Side-chain substitutions in a minibinder against a YidB family protein

The binder covers a largely hydrophobic, mostly helical surface on a YidB family protein from Alphaproteobacteria. It takes in the target's N-terminal segment, a loop rich in glutamine and glycine, and helices farther along the chain.

Target sequence: MGIFDGLVGNVLAALQGQQGEGVQPDALGQALNGALANTQFGSLEGVLSQLQSSGLGAQVASWLGQGNNLPISADQLREALGNEELQKLGTQLGIPMDQVSDILAKVLPPTVDQLSPNGTLAPPAGPTPG

The binder has 84 residues and meets the target with two helices.

Starting sequence: SNAEREKANKEYREEIERLENLIRLAKRLTKERVKAIEDKIKYGNLSEEEKDRLFTRHANLLVAYFGIIQELKDAIKTLESMIQ

Modelled complex:
């Protein structure tokens, strides 16, 4: 009997579901905002500001706007965000630092696109950053 | 009383150990599932459409795993704060 028996049951159910169930579309944005809170950027919005300042404004605009998302490379992310901050994200995600930039390159454009249906990044889903 | 405090502390420590075991299980299962997806993408002779679906599952598994680990770590921190 434990205080967190409910959490344990929920986690076991979630681990069973990972074999055949997808994650809700907005969960990626929540997880990214949670991980970014421990970086100097603080949020997805802070990352987008840093990318814009680093010469990647066209990419950011394409993700926020209508039309096709321009890609971003792992090298561009390392240059703009820095290895120290990427290492923090890797620790949060449990991923080696050299994989973090590859994963961000794949997930960042569609996540920003999904969170910006009106052309601007929507606020976080609630006051539950992690 | 001291006896009541020590009983509670023992229960909290036992629950922490249980949550740590669950973290280890989640890490092992997620790593195996992510690798299985990566192997299908690399060696499976899949169409581009099939690869895209697997890339989405890959990202979703990592995000779900991150959420699970954060909840378990937060619970452990709560239990640690209750030990006197």

All structures and binding effects here are computed rather than measured, so they may be mistaken. Each variant is made from the working design, the best so far, and replaces it only by ranking higher. Substitutions are always in the binder.

What happens with E15D and L25F, where Glu15 lies against target residues Gly2, Ile3 and Phe4, hydrogen bonding to the backbone of the last two, and Leu25 grazes target Leu12? The variant ranks lower, and its pose is uncertain. Aspartate may be too short to reach that backbone, though the phenylalanine could also be responsible.

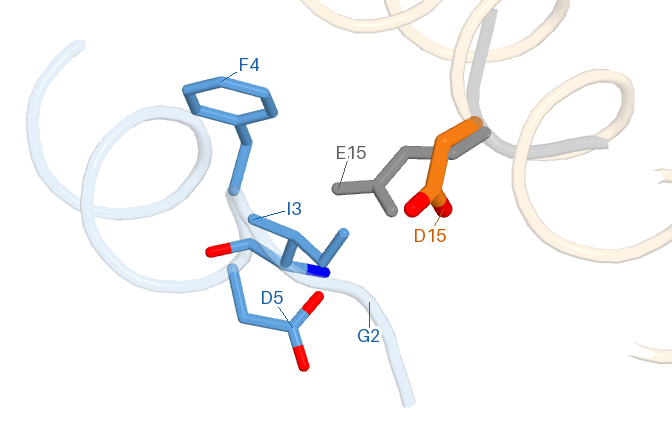
E15D laid onto the earlier pose, with the old side chain gray, the new one orange and target residues Gly2 to Asp5 blue. Throughout, dashed lines are the polar contacts of just the one model drawn; only those that persist from model to model count as bonds in the text.

How does E71Q fare, given that Glu71 in helix 2 rests on target Leu7? Predicted affinity is higher, and the substitution enters the working design. Gln71 keeps the contact, so the likely benefit is the removal of a charge beside a hydrophobic side chain.

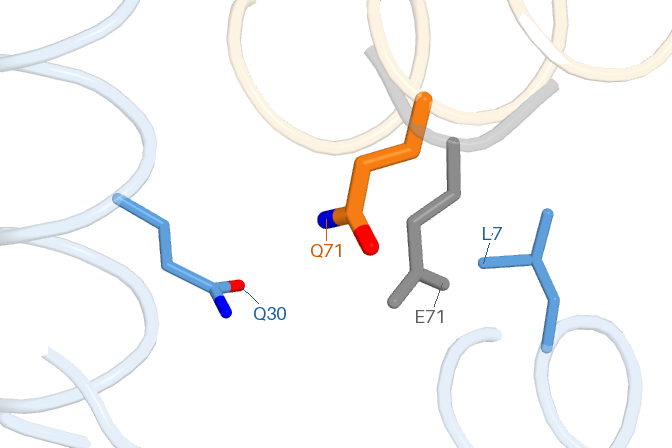
E71Q with target Leu7 and Gln30.

What does L22F do in helix 1, where Leu22 nestles among target Val8, Val11 and Leu12? It is predicted to impair binding severely. No reliable pose emerges, but the rigid ring is probably too bulky for a space that leucine fits.

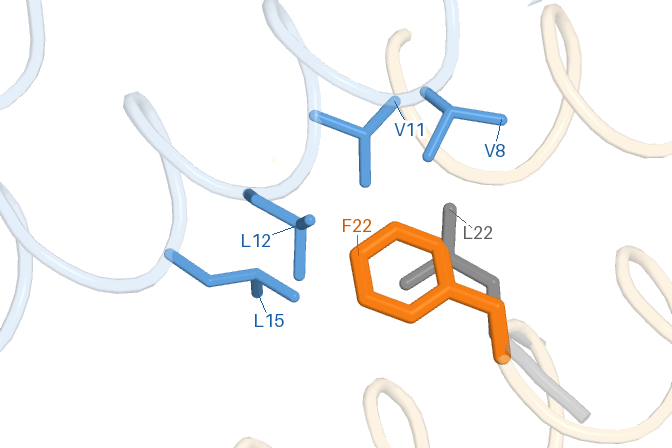
L22F laid onto the earlier pose, with target Val8, Val11, Leu12 and Leu15.

Binder Leu25 only brushes target Leu12, so what follows from L25D? This variant ranks lower. Asp25 makes no lasting contact with the target, suggesting that even the edge of this patch prefers a nonpolar side chain.

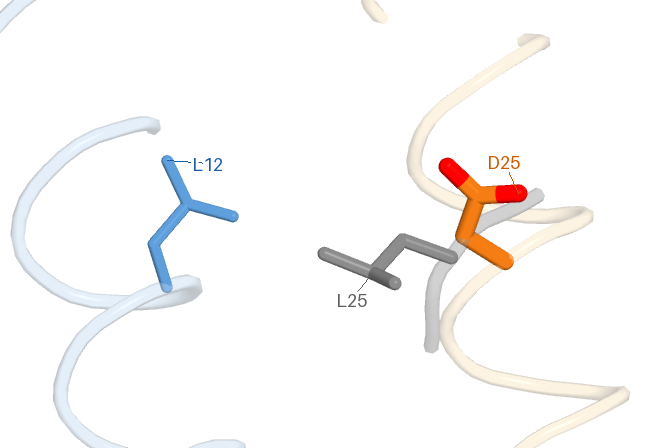
L25D with target Leu12.

What about S1H, R18E and A64I, when Ser1 is away from the interface, Arg18 forms a salt bridge with target Asp5, and Ala64 just reaches target Gln18 and Leu28? Predicted affinity is about the same, so none is kept. His1 and Glu18 make no steady contact, while Ile64 meets target Gln24, Ala27 and Leu28. The added packing may offset the lost salt bridge.

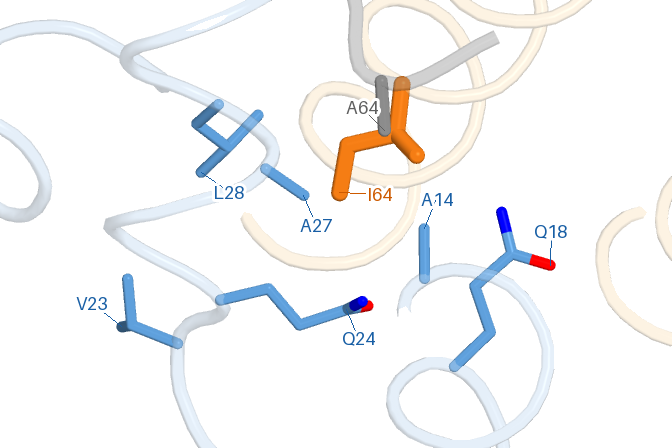
A64I with nearby target residues, including Gln24, Ala27 and Leu28.

How does helix 2 respond to R57M and A59K, with Arg57 skimming target Glu21 and Ala59 sitting against target Ile103? The pair is predicted to destabilize the complex greatly, and the binder cannot be placed with confidence. A long, charged lysine may not fit against the isoleucine, although the loss of arginine could matter too.

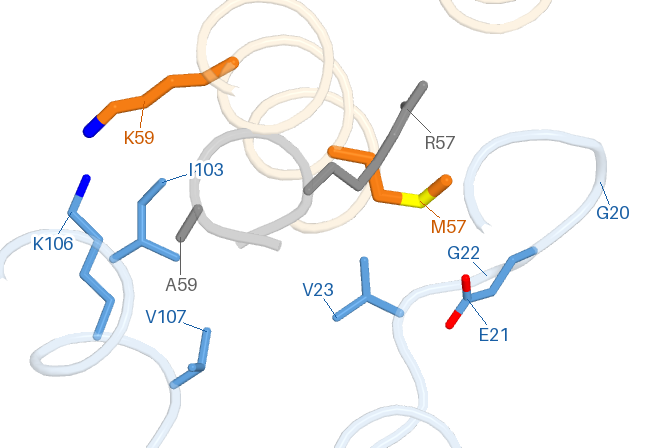
R57M and A59K with target residues including Glu21, Ile103 and Lys106.

What comes of D52E, which lengthens an aspartate that forms a salt bridge with target Lys106? Predicted affinity is lower. Glu52 keeps the bridge and binder Ala64 gains contact with target Val23, so the contacts do not explain the drop.

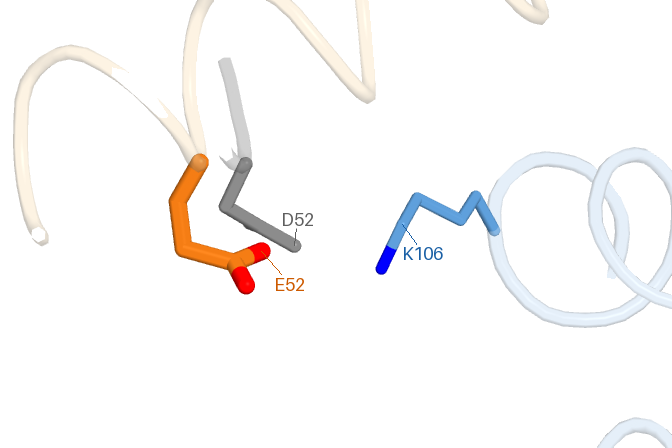
D52E with target Lys106.

Binder Arg33 hydrogen bonds to the backbone of target Leu15 and leans on target Gln19, so how does R33K compare? It ranks lower. Lys33 retains both interactions, but arginine's broad, flat guanidinium group may make them with better geometry.

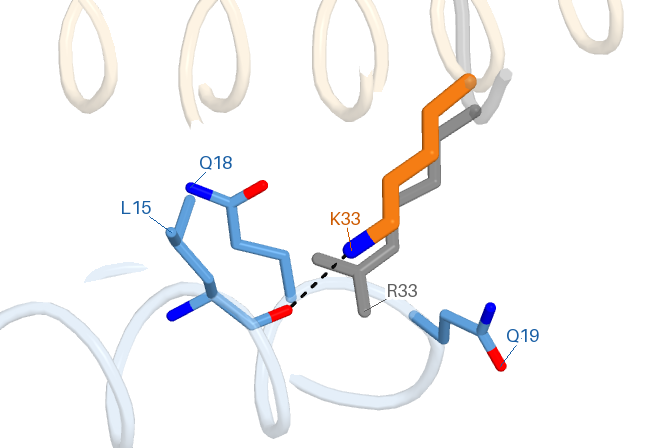
R33K with target Leu15, Gln18 and Gln19.

What is the effect of E15W, F66L and G67Y, where Glu15 holds the target's N-terminal backbone, Phe66 lies among target Ala31, Gly34, Ala35, Gln92 and Leu93, and Gly67 grazes target Ala31? Predicted affinity is far lower, with no dependable pose. Lost hydrogen bonds at position 15, reduced packing at 66 and crowding at 67 are all plausible causes.

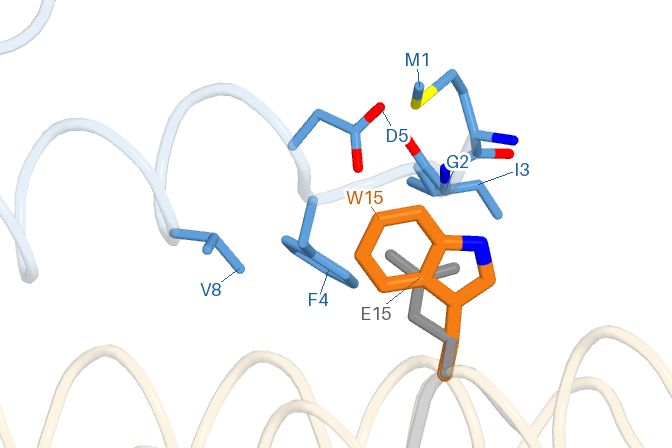
E15W laid onto the earlier pose, with target residues including Gly2, Ile3 and Phe4.

And L29G with F66R, when Leu29 covers target Leu15 and Phe66 spans the patch between target Ala31 and Leu93? The variant ranks far lower, and its placement is unresolved. Glycine removes a nonpolar side chain and may loosen helix 1, while arginine brings charge to a mostly nonpolar site. Either could account for the result.

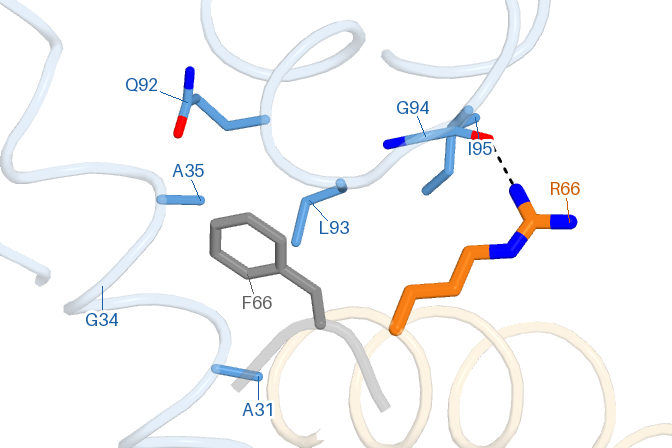
F66R with target residues including Ala31, Ala35, Gln92 and Leu93.

What does R33M do in place of the arginine that bonds to the backbone of target Leu15? It is predicted to impair binding greatly, leaving no trustworthy pose. Methionine's side chain cannot donate that hydrogen bond, which may be why it costs more than lysine does.

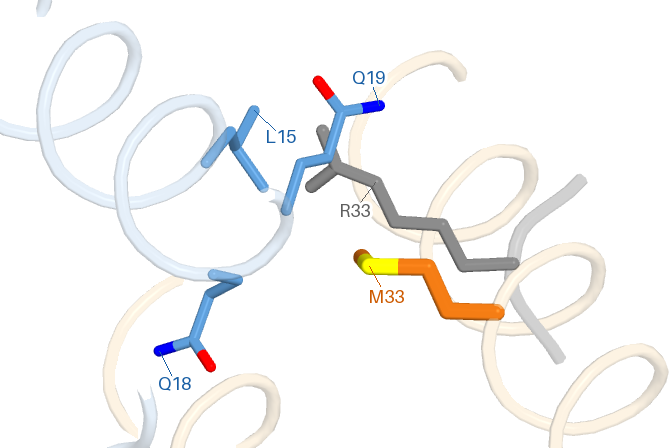
R33M with target Leu15, Gln18 and Gln19.

How do T30K and F55E fare, where Thr30 has no steady partner and Phe55 lies along target Lys106? Together they are predicted to stabilize the complex, and both join the working design. Lys30 hydrogen bonds to the backbone of target Leu93, and Glu55 adds a salt bridge to its packing against Lys106. Binder Leu62 and Tyr65 also gain contact with target Ile103 and Leu15, respectively. Either new polar link could supply the benefit.

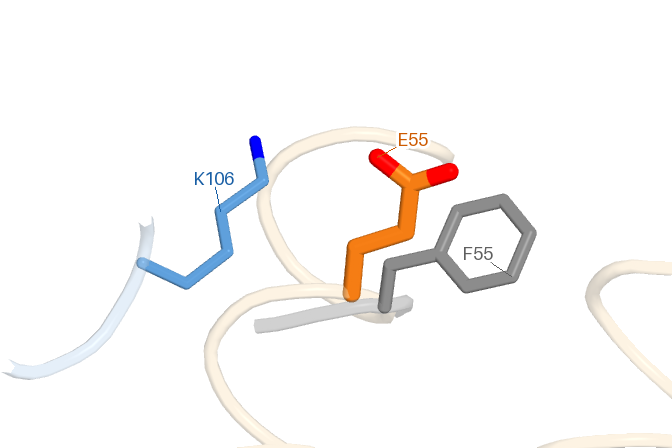
F55E with target Lys106.

What follows from Y65F and F66V, with Tyr65 on target Leu15 and Phe66 reaching from target Ala31 to Leu93? Predicted affinity is lower. Phe65 keeps Leu15 and adds target Gln18, but Val66 retains only Leu93, and helix 1 loses some packing. Valine's short reach is a likely cause, though it is not tested alone.

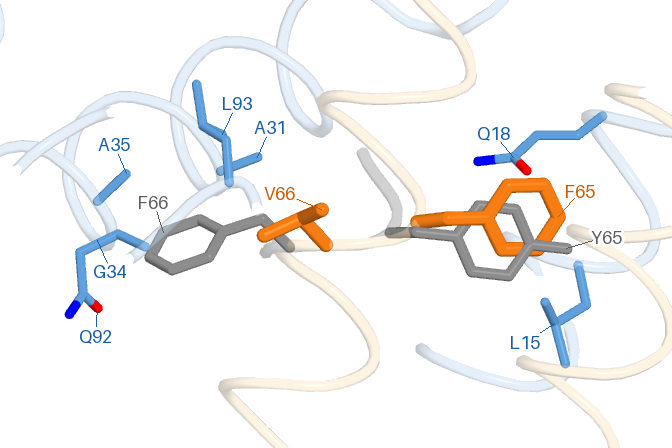
F66V and Y65F with target residues including Leu15, Gln18, Ala31 and Leu93.

What about L62V and L72K, when Leu62 touches target Ile95 and Ile103, and Leu72 touches target Leu7 and Val11? The variant ranks lower. Val62 keeps both partners, whereas Lys72 loses its own, and the binder shifts, giving up contacts at the target's N terminus. This points toward a lysine poorly suited to a hydrophobic patch.

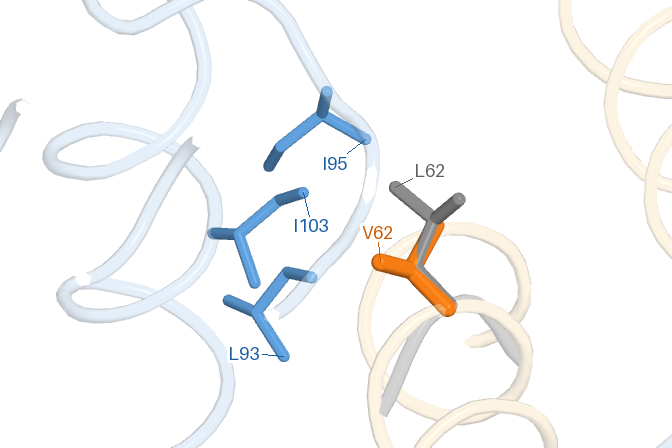
L62V with target Leu93, Ile95 and Ile103.

Binder Tyr12 rests against target Ile3, so what does Y12K do? The ranking is essentially unchanged, and the working design keeps tyrosine. Lys12 has no stable target contact, which suggests that this peripheral packing contributes little.

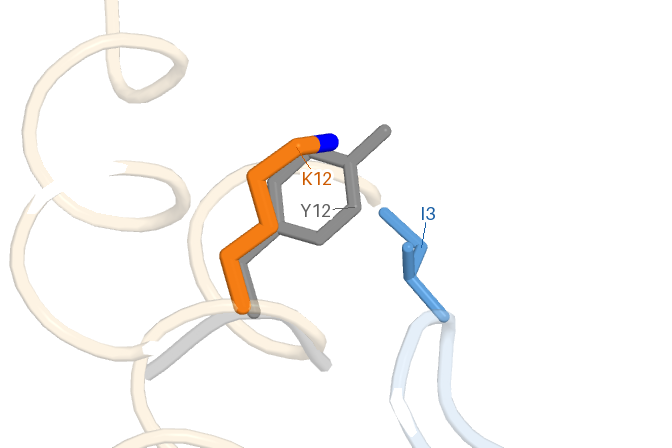
Y12K with target Ile3.

How do D52E, L62I and A64L combine, where Asp52 pairs with target Lys106, Leu62 meets target Ile95 and Ile103, and Ala64 meets target Val23? They are predicted to improve binding, and all three are carried forward. Glu52 loses the salt bridge, Ile62 and Leu64 keep the same partners, and binder Leu61 gains target Gln19. Since D52E alone ranks lower in an earlier background, a closer hydrophobic fit at 62 or 64 is the likelier source.

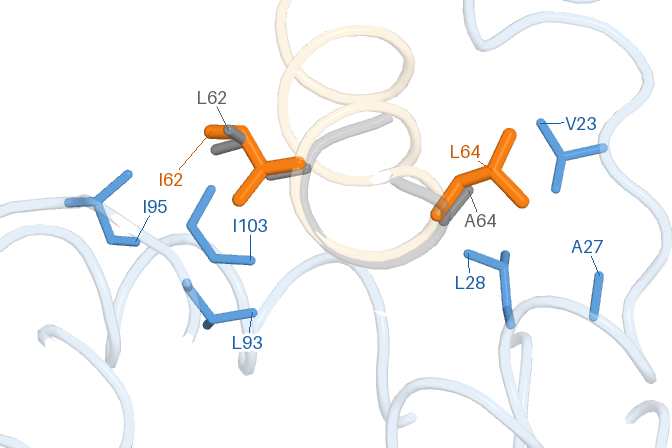
L62I and A64L with target residues including Val23, Ile95 and Ile103.

What happens with E55R and Q71I, given Glu55's salt bridge to target Lys106 and Gln71's contact with target Leu7? The pair is predicted to destabilize the complex. Arg55 touches Lys106 without a bridge, and Ile71 stays on Leu7 while binder Leu72 loses it. Repulsion between positive charges may be the cause, perhaps along with disturbed packing.

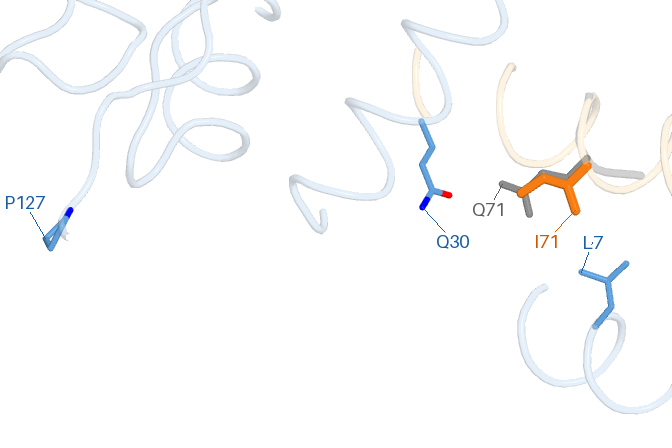
Q71I with target Leu7, Gln30 and Pro127.

Where do L29F, I37M and Y65R lead, when Leu29 and Tyr65 both press on target Leu15 and Ile37 brushes target Gln19? Predicted affinity is much lower. Phe29 and Met37 keep their partners, but Arg65 makes no steady contact. Losing the tyrosine's cover over Leu15 is a plausible reason, though the larger residue at 29 may contribute.

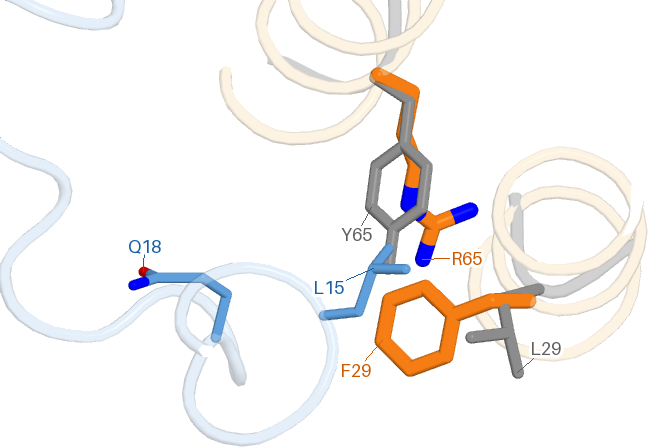
Y65R and L29F with target Leu15 and Gln18.

What comes of K30L, H58I and T78W, where Lys30 bonds to the backbone of target Leu93, His58 skims target Gln99 and Ile103, and Thr78 touches target Phe4? The variant ranks far lower. Leu30 and Ile58 do not engage the target, while Trp78 stays on Phe4 and binder Glu15 and Met82 lose packing against target Ile3. The missing hydrogen bond and tryptophan's bulk may both count.

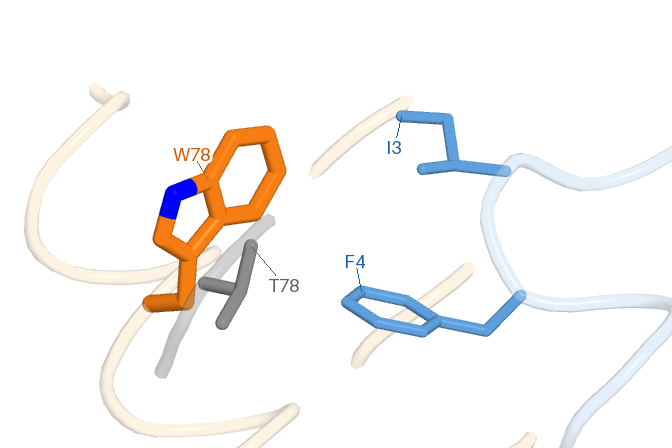
T78W with target Ile3 and Phe4.

The best design overall carries T30K, D52E, F55E, L62I, A64L and E71Q. It ranks far higher than the start, and its interface is modelled with confidence.

Final sequence: SNAEREKANKEYREEIERLENLIRLAKRLKKERVKAIEDKIKYGNLSEEEKERLETRHANLIVLYFGIIQQLKDAIKTLESMIQ

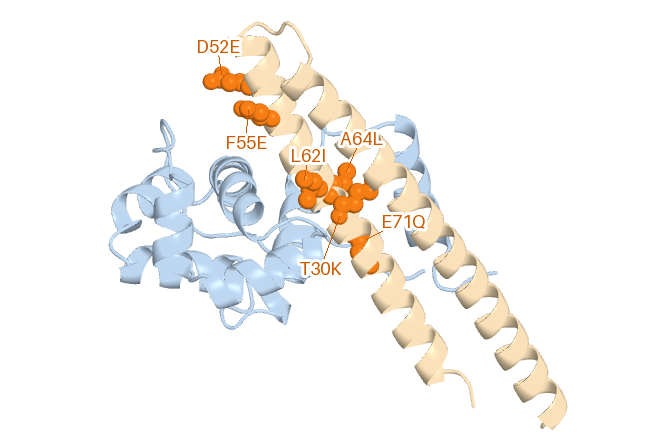
The final complex, with the target pale blue, the binder pale orange and side chains that differ from the start as orange spheres.

What, then, does this target want from a binder? The predictions favor a closely fitted hydrophobic face: binder Leu22 and Leu72 against the target's Leu7 to Leu12 stretch, Leu29 and Tyr65 over target Leu15, and Phe66 between target Ala31 and Leu93. Branched aliphatic side chains suit positions 62 and 64, and neutral glutamine is preferred to glutamate at 71. Around that face, they favor binder Glu15, Lys30 and Arg33 for hydrogen bonds to the target's backbone, and Glu55 opposite target Lys106, while position 12 appears more forgiving.

Single substitutions argue against phenylalanine at binder position 22, aspartate at 25, and lysine or methionine at 33. With less certainty, because the evidence comes from combined substitutions, the predictions also discourage shrinking Phe66 or placing positive charge at 55, 59, 65, 66 or 72.